# Fitting a nanobody to the β-sheet of a DRBM domain

The face of a β-sheet is an awkward surface to recognize. Its side chains form a low relief of hydrocarbon and polar groups, and a binder must cover the former while replacing any hydrogen bonds to water that the latter give up. This was the problem posed by a DRBM domain-containing protein from the fungus Suillus, whose site consisted mainly of strands and adjoining loops. All effects described here were computed from the interfaces of predicted structures, and none was measured.

Target sequence: MSRSNQANDATNALNNYLQSIGQSSALSWVDVRQGLTHQYVWTSTCRISGIPYGVGSGTHKHQARNVAASHALTALRSDQG

Starting nanobody: QVQLVESGGGLVQAGGSLRLSCAASGNISSINLVGWYRQTPGSQRELVATILIDRGIPAGNTNYVDSVKGRFTISGDNAKNTVYLQMSSLKPEDTAVYYCNLLQILLRVSGTENYWGQGTQVTVSS

In silico complex, binder last:
């Protein structure tokens, strides 16, 4: 909890957006780790009510989730438009 | 089933360049983490670079190990189902068998499928 910068954290922004539209419990994640002992890449998929909205990758799970959340926000905002 | 075919390996002088290709065929899902790994005899296979391919998002999300940053570039051509590794400023320590890996993200069943190519030899002479 204490490590995130809420103003710049796409995961927090996604949570805030979902809360603002009454969908705060709709978010779920699929996280997959690939690689060997010292060299891992995470892939995270953001799902809203079971529907995939974004995918990201990074060397840490939080980074992968942030990329996925950023893509999901873009998709959700385009649907509003 | 997915099949991966690597190409582009060979012998090159130090400081030179090579481009590896990994062509995928078969039932490829919309979301794949594609990577290049390399292995020397007596060592574990090590990650080199990855690109996340999502057919709904035009720009790939890439990751590199530190030893190749600034020298290697991974990219994709979705129309050809092909991923490339452009290797520049090659060093003798880059000598290895390079393997393509495709990790399919199967959202419907919350699972994955992992595929490997047969490898292509890269030899960098000093």

Residues are numbered sequentially along each chain, without an antibody numbering scheme. In the starting model, the nanobody's three binding loops (CDRs) and part of its framework lay against the sheet. CDR1 and CDR2 covered target Val41 and Val55, framework Asn61 and Asn63 hydrogen-bonded to target Ser57, and CDR3 stretched from target Gln34 to Arg47. Each variant was made from, and compared with, the best design so far, called the parent. Mutations always refer to the binder.

## 1. L33Y/I57H/L103Y

L33Y/I57H/L103Y ranked lower than the starting design. In the binder, Leu33 of CDR1 and Leu103 of CDR3 had both rested on target Gln34, while Ile57 of CDR2 touched target His71. The variant could not be placed with confidence. Two tyrosines converging on one glutamine may have crowded it, although the histidine could also have contributed.

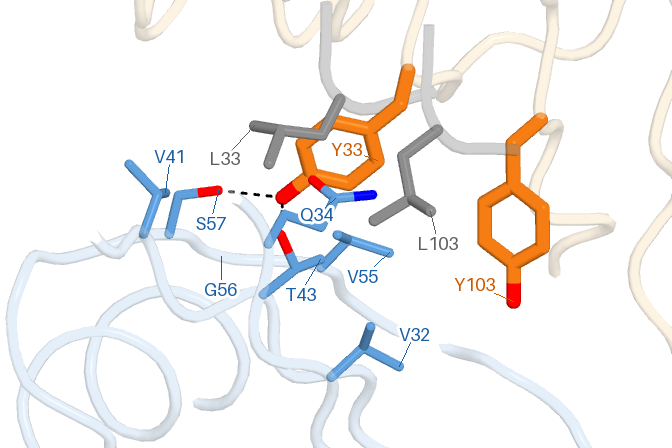
L33Y and L103Y near target Gln34, Val41 and Thr43, with old side chains gray, new ones orange and target residues blue. The close-ups each come from a single predicted structure, whose polar contacts are dashed; the text follows the consensus of the predictions, so the two can differ.

## 2. L103G

L103G was predicted to improve binding and became the parent. Removing the side chain nearly abolished this position's contact with target Gln34. Elsewhere, binder Leu52, Ile105 and Leu107 gained packing on target Thr43, Val32 and Val30, respectively, while contacts from binder Thr50, Ile57 and Val65 disappeared. Glycine's small size or flexibility may have let CDR3 settle onto the valines.

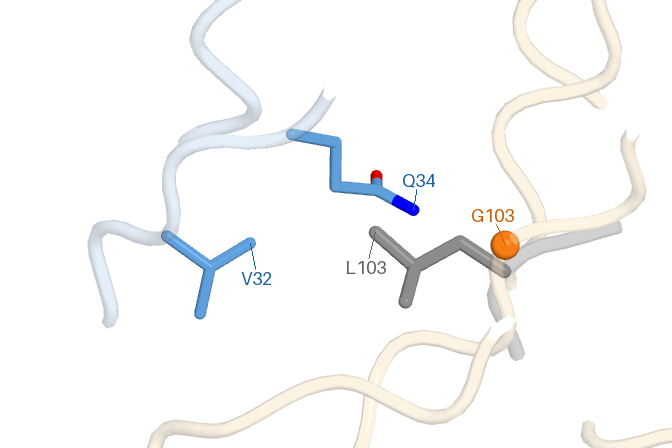
L103G beside target Val32 and Gln34.

## 3. L107I

L107I ranked far lower. The parent's Leu107, in CDR3, covered target Val30 and Thr45, whereas the isoleucine variant had no reliable pose. The two residues are equally large and similarly hydrophobic, differing in where they branch, and the contacts did not explain so large a penalty in this parent.

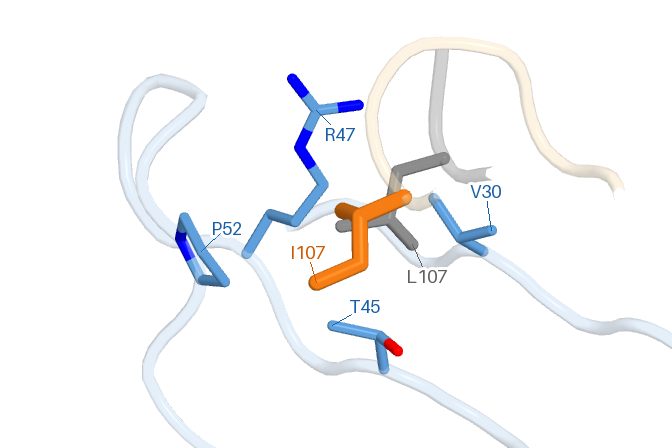
L107I among target Val30, Thr45, Arg47 and Pro52.

## 4. L33V/R108E

The pair L33V/R108E was predicted to be strongly deleterious. Binder Leu33 had spanned target Gln34 and Val41, while Arg108 in CDR3 had no consistent partner. Shortening one side chain and reversing the other's charge left the binding mode uncertain, and neither mutation could be singled out.

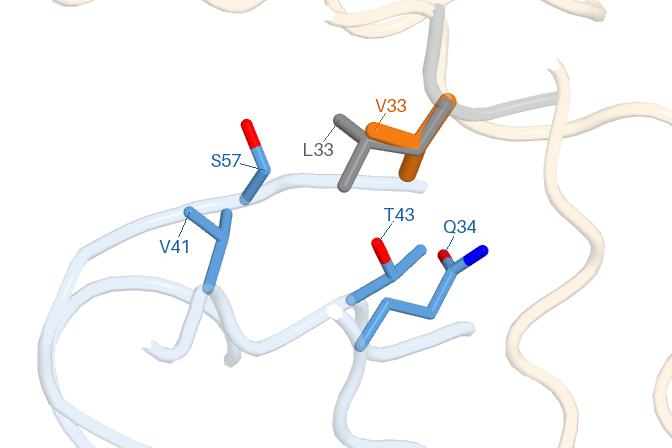
L33V near target Gln34, Val41 and Thr43, with the variant laid onto the parent's pose.

## 5. I31L/D54Q

I31L/D54Q ranked higher and was carried forward. In CDR1, Ile31 had only grazed target Thr45 and Val55, but Leu31 packed against Val55. In CDR2, Gln54 drew back from the same valine, which Asp54 had touched. Framework Gln44 also met target His38. Covering a valine with hydrocarbon in place of a carboxylate was a plausible benefit, though the two mutations were not separated.

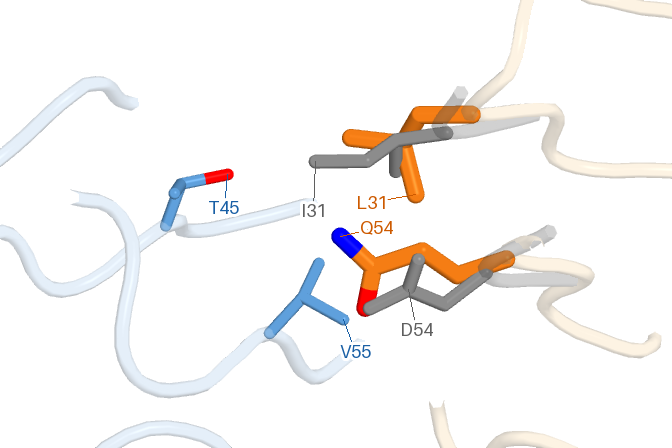
I31L and D54Q with target Thr45 and Val55.

## 6. L31F/G103N/L107P

L31F/G103N/L107P was predicted to impair binding severely. In the parent, Leu31 covered target Val55, the Gly103 backbone hydrogen-bonded to target Gln34, and Leu107 combined packing with a backbone hydrogen bond to target Arg47. No trustworthy arrangement emerged for the variant. Phenylalanine and asparagine added bulk, and proline restricted the backbone and removed its NH, so any of the three could have interfered.

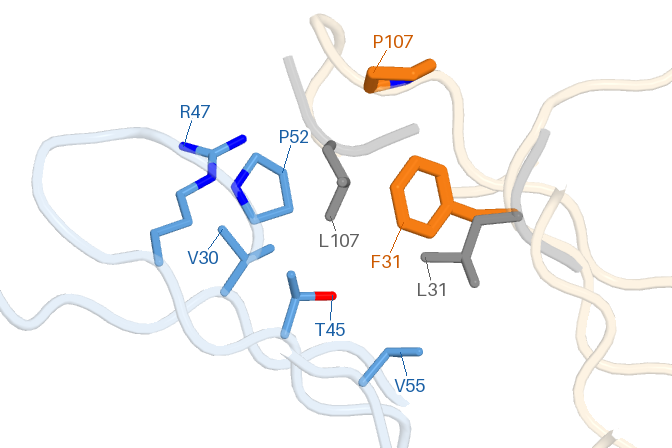
L31F and L107P near target Val30, Thr45, Arg47 and Val55, with the variant laid onto the parent's pose.

## 7. L33A/S110N/N114T

L33A/S110N/N114T ranked much worse than the parent. Binder Ser110 and Asn114, both in CDR3, had only brushed the target, whereas Leu33 packed on target Gln34 and Val41. Alanine's lone methyl group may have left that patch uncovered, but without a dependable pose the cause remained open.

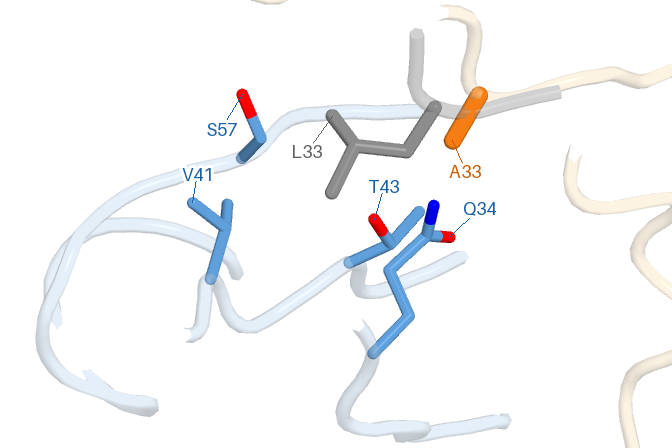
L33A facing target Gln34, Val41 and Thr43.

## 8. L107D

A large loss of binding was predicted for L107D. Asp107 kept the backbone hydrogen bond to target Arg47 and added a salt bridge with it, but the leucine's packing on target Val30 and Thr45 vanished. Binder Gln44 also left target His38. An exposed ion pair competes with water, and this one apparently could not repay the lost nonpolar contact.

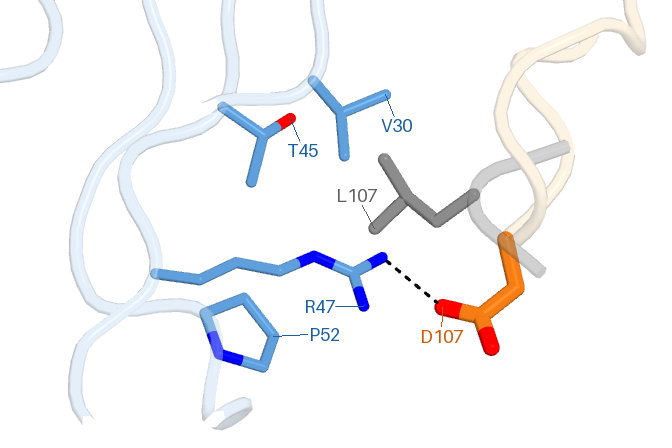
L107D with target Val30, Thr45, Arg47 and Pro52.

## 9. L107N/N114D

L107N/N114D ranked far below the parent. Asn107 kept none of the leucine's contacts with target Val30, Thr45 and Arg47, and Asp114 merely skimmed target Gln34 and Gly35. Binder Thr112 lost target Gln34, although other residues gained packing on target Leu36 and Val41. The result was consistent with a need for hydrocarbon at binder position 107, without excluding a cost from Asp114.

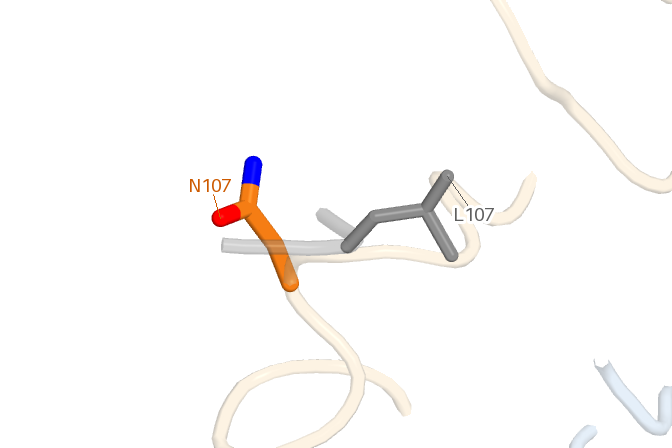
L107N, with the old binder laid onto the new pose and no target residue close enough to be drawn.

## 10. T112S

T112S was predicted to be neutral and was not retained. Thr112 in CDR3 had touched target Val32 and Gln34, and serine, lacking the methyl group, kept only Gln34. Framework Arg45 meanwhile gained packing on target Leu36. The methyl contact seemed either minor or readily offset.

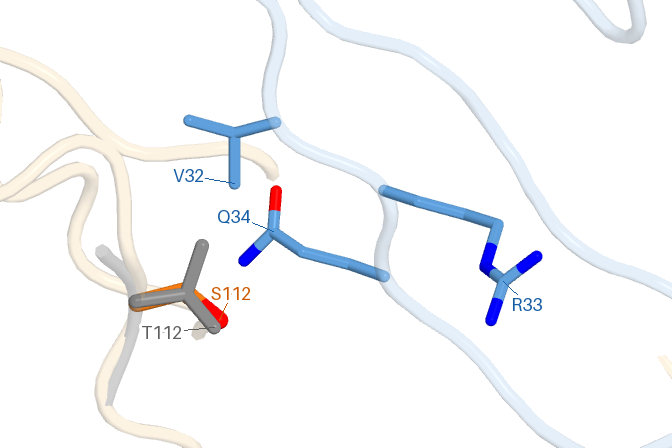
T112S alongside target Val32, Arg33 and Gln34.

## 11. S110V/G111V

The double mutation S110V/G111V was predicted to be highly deleterious. Binder Ser110 and Gly111 had lain at the fringe of the site, near target Val32. Val110 now packed on target Val30, while Val111 found no stable partner. The contacts alone did not explain the loss; adjacent β-branched residues may have strained this part of CDR3.

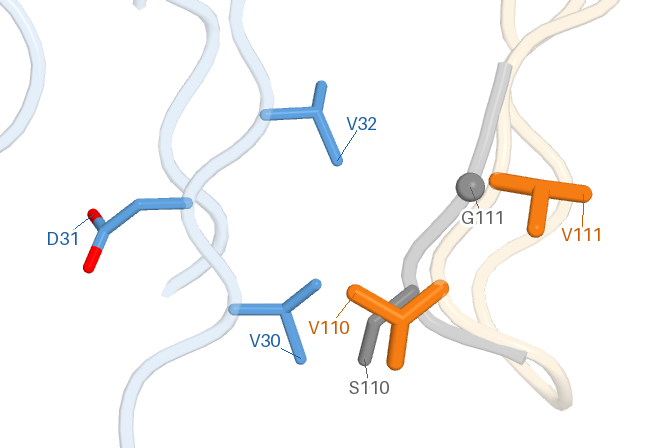
S110V and G111V near target Val30, Asp31 and Val32.

## 12. L52F/L107S

L52F/L107S ranked much lower. It altered two of the binder's packing leucines: Leu52 in CDR2, on target Thr43, Val55 and Gly56, and Leu107, on target Val30 and Thr45. The variant's position on the target was unresolved. Serine offered little nonpolar surface, and a rigid phenyl ring may have fitted poorly where leucine had lain.

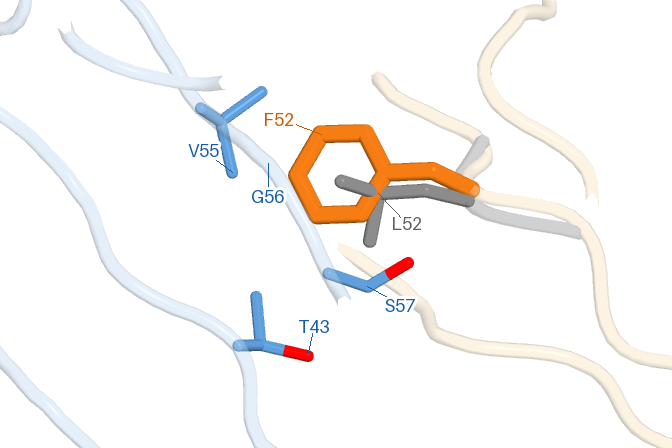
L52F over target Thr43, Val55 and Gly56, with the variant laid onto the parent's pose.

## 13. L33V/R108E/G111R

L33V/R108E/G111R was predicted to be beneficial and became the new parent. Binder Val33 exchanged packing on target Val41 for Thr43, stayed against Gln34, and added a backbone hydrogen bond to that glutamine as binder Gly103 lost its own. Framework Leu47 took over target Val41, and framework Arg45 packed on target Leu36 and made a backbone hydrogen bond to His38. Binder Glu108 and Arg111, like their predecessors, scarcely reached the target, and Thr112 lost its packing on target Val32.

L33V/R108E had ranked far lower in variant 4, but that design lacked both G111R and I31L/D54Q. The reversal therefore could not be assigned to Arg111 alone.

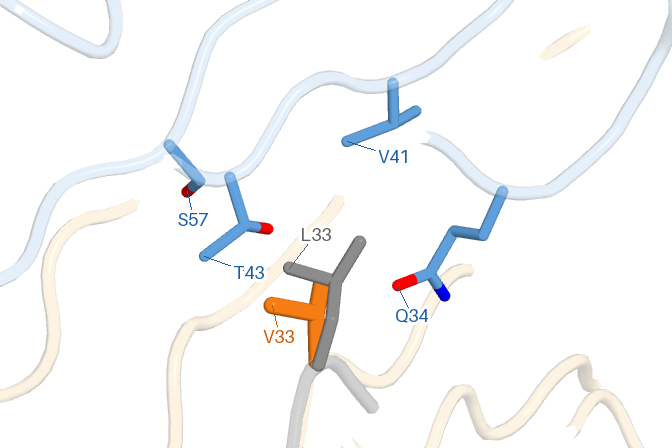
L33V with target Gln34, Val41, Thr43 and Ser57.

## 14. L107I

On this parent, L107I ranked about the same and was not adopted. Ile107 covered target Val30 and Thr45 just as leucine had, although binder Asn63 lost a hydrogen bond to target Ser57. Set beside variant 3, this suggested that tolerance of the different branching depended on the rest of the binder.

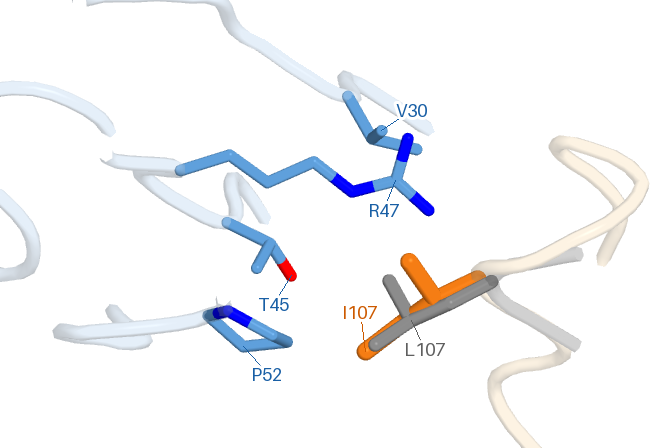
L107I against target Val30 and Thr45, with Arg47 and Pro52 also shown.

## 15. G103Y/S110L/T112S

Binding was predicted to be greatly impaired by G103Y/S110L/T112S. All three CDR3 positions had made only glancing contacts around target Val32 and Gln34, and the variant yielded no credible pose. Since T112S had been neutral in an earlier parent, suspicion fell on the bulkier Tyr103 and Leu110.

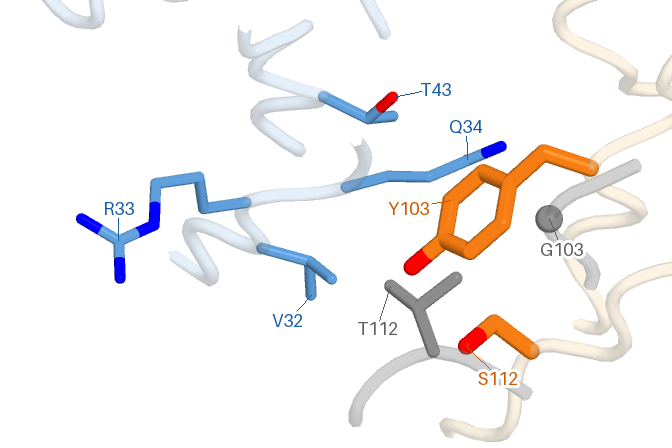
G103Y and T112S near target Val32, Arg33, Gln34 and Thr43.

## 16. L52F/E108D

L52F/E108D ranked far worse. Binder Leu52 had lain on target Val55 and Gly56, while Glu108 hardly met target Arg47. The variant could not be positioned reliably. As aspartate preserved the charge of a peripheral residue, phenylalanine was the likelier cause, in keeping with variant 12, though it was never tested alone.

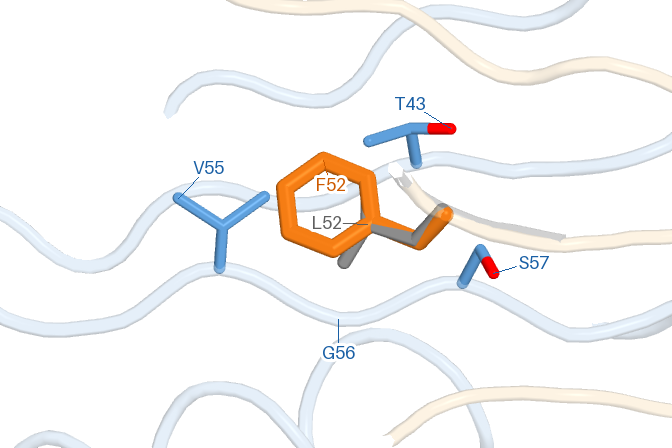
L52F near target Val55, Gly56 and Ser57, with the variant laid onto the parent's pose.

## 17. L31I/N101Q/G103S

L31I/N101Q/G103S ranked below the parent. Binder Ile31 still covered target Val55, but the longer Gln101 in CDR3 lost the hydrogen bond that Asn101 had made to target Gln34. Ser103 now packed on that glutamine, while binder Val33 lost both its packing and its hydrogen bond there. Binder Arg45 also lost its bond to target His38. New packing on target Pro52 and Val32 apparently did not make up for the disrupted polar contacts.

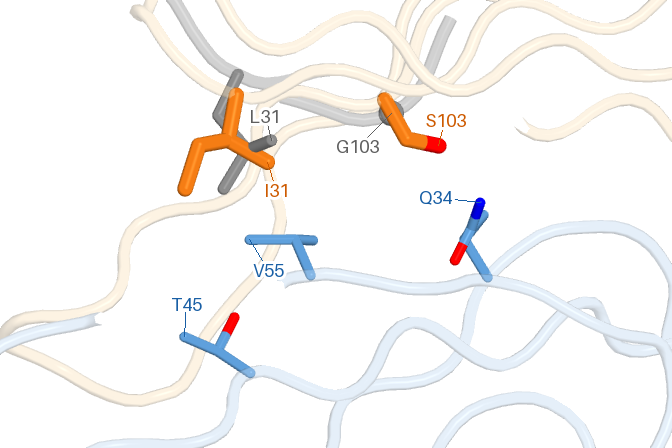
L31I and G103S with target Gln34, Thr45 and Val55.

## The resulting design

Variant 13 was the best overall. It carried I31L/L33V/D54Q/L103G/R108E/G111R and ranked far above the starting nanobody, with a moderately confident predicted interface.

Final sequence: QVQLVESGGGLVQAGGSLRLSCAASGNISSLNVVGWYRQTPGSQRELVATILIQRGIPAGNTNYVDSVKGRFTISGDNAKNTVYLQMSSLKPEDTAVYYCNLGQILLEVSRTENYWGQGTQVTVSS

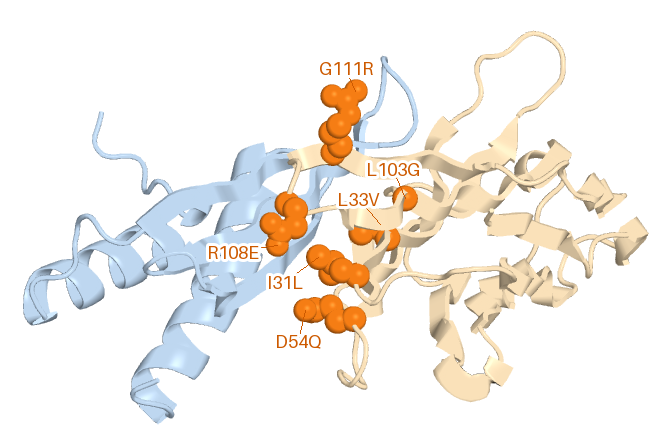
The whole final complex, with the target pale blue, the binder pale orange and side chains that differ from the start as orange spheres.

## What the target asks of a binder

The predictions favored medium-sized aliphatic side chains over the sheet's valines and threonines. Binder Leu31 and Leu52 covered target Val55, Ile105 covered Val32 and Thr43, and Leu107 covered Val30 and Thr45. Position 107 gave the clearest evidence for hydrocarbon: isoleucine matched leucine in one background, but aspartate was strongly disfavored despite its salt bridge.

Around target Gln34, the favored arrangement was compact, with glycine at binder position 103, a hydrogen-bonding asparagine at 101 and, in the right context, valine at 33. The framework completed the interface, although its residues were not varied. Binder Asn61 and Asn63 hydrogen-bonded to target Ser57, Leu47 and Thr50 covered target Val41, and Tyr37, Gln44, Arg45 and Trp116 engaged the target loop bearing Leu36 and His38.

The predictions argued against polar residues or proline at binder position 107, aromatic rings at 31, 33, 52 or 103, and paired valines at 110 and 111. Most of these appeared only in combinations, so they remained cautions, and even a conservative mutation could rank very differently in another parent.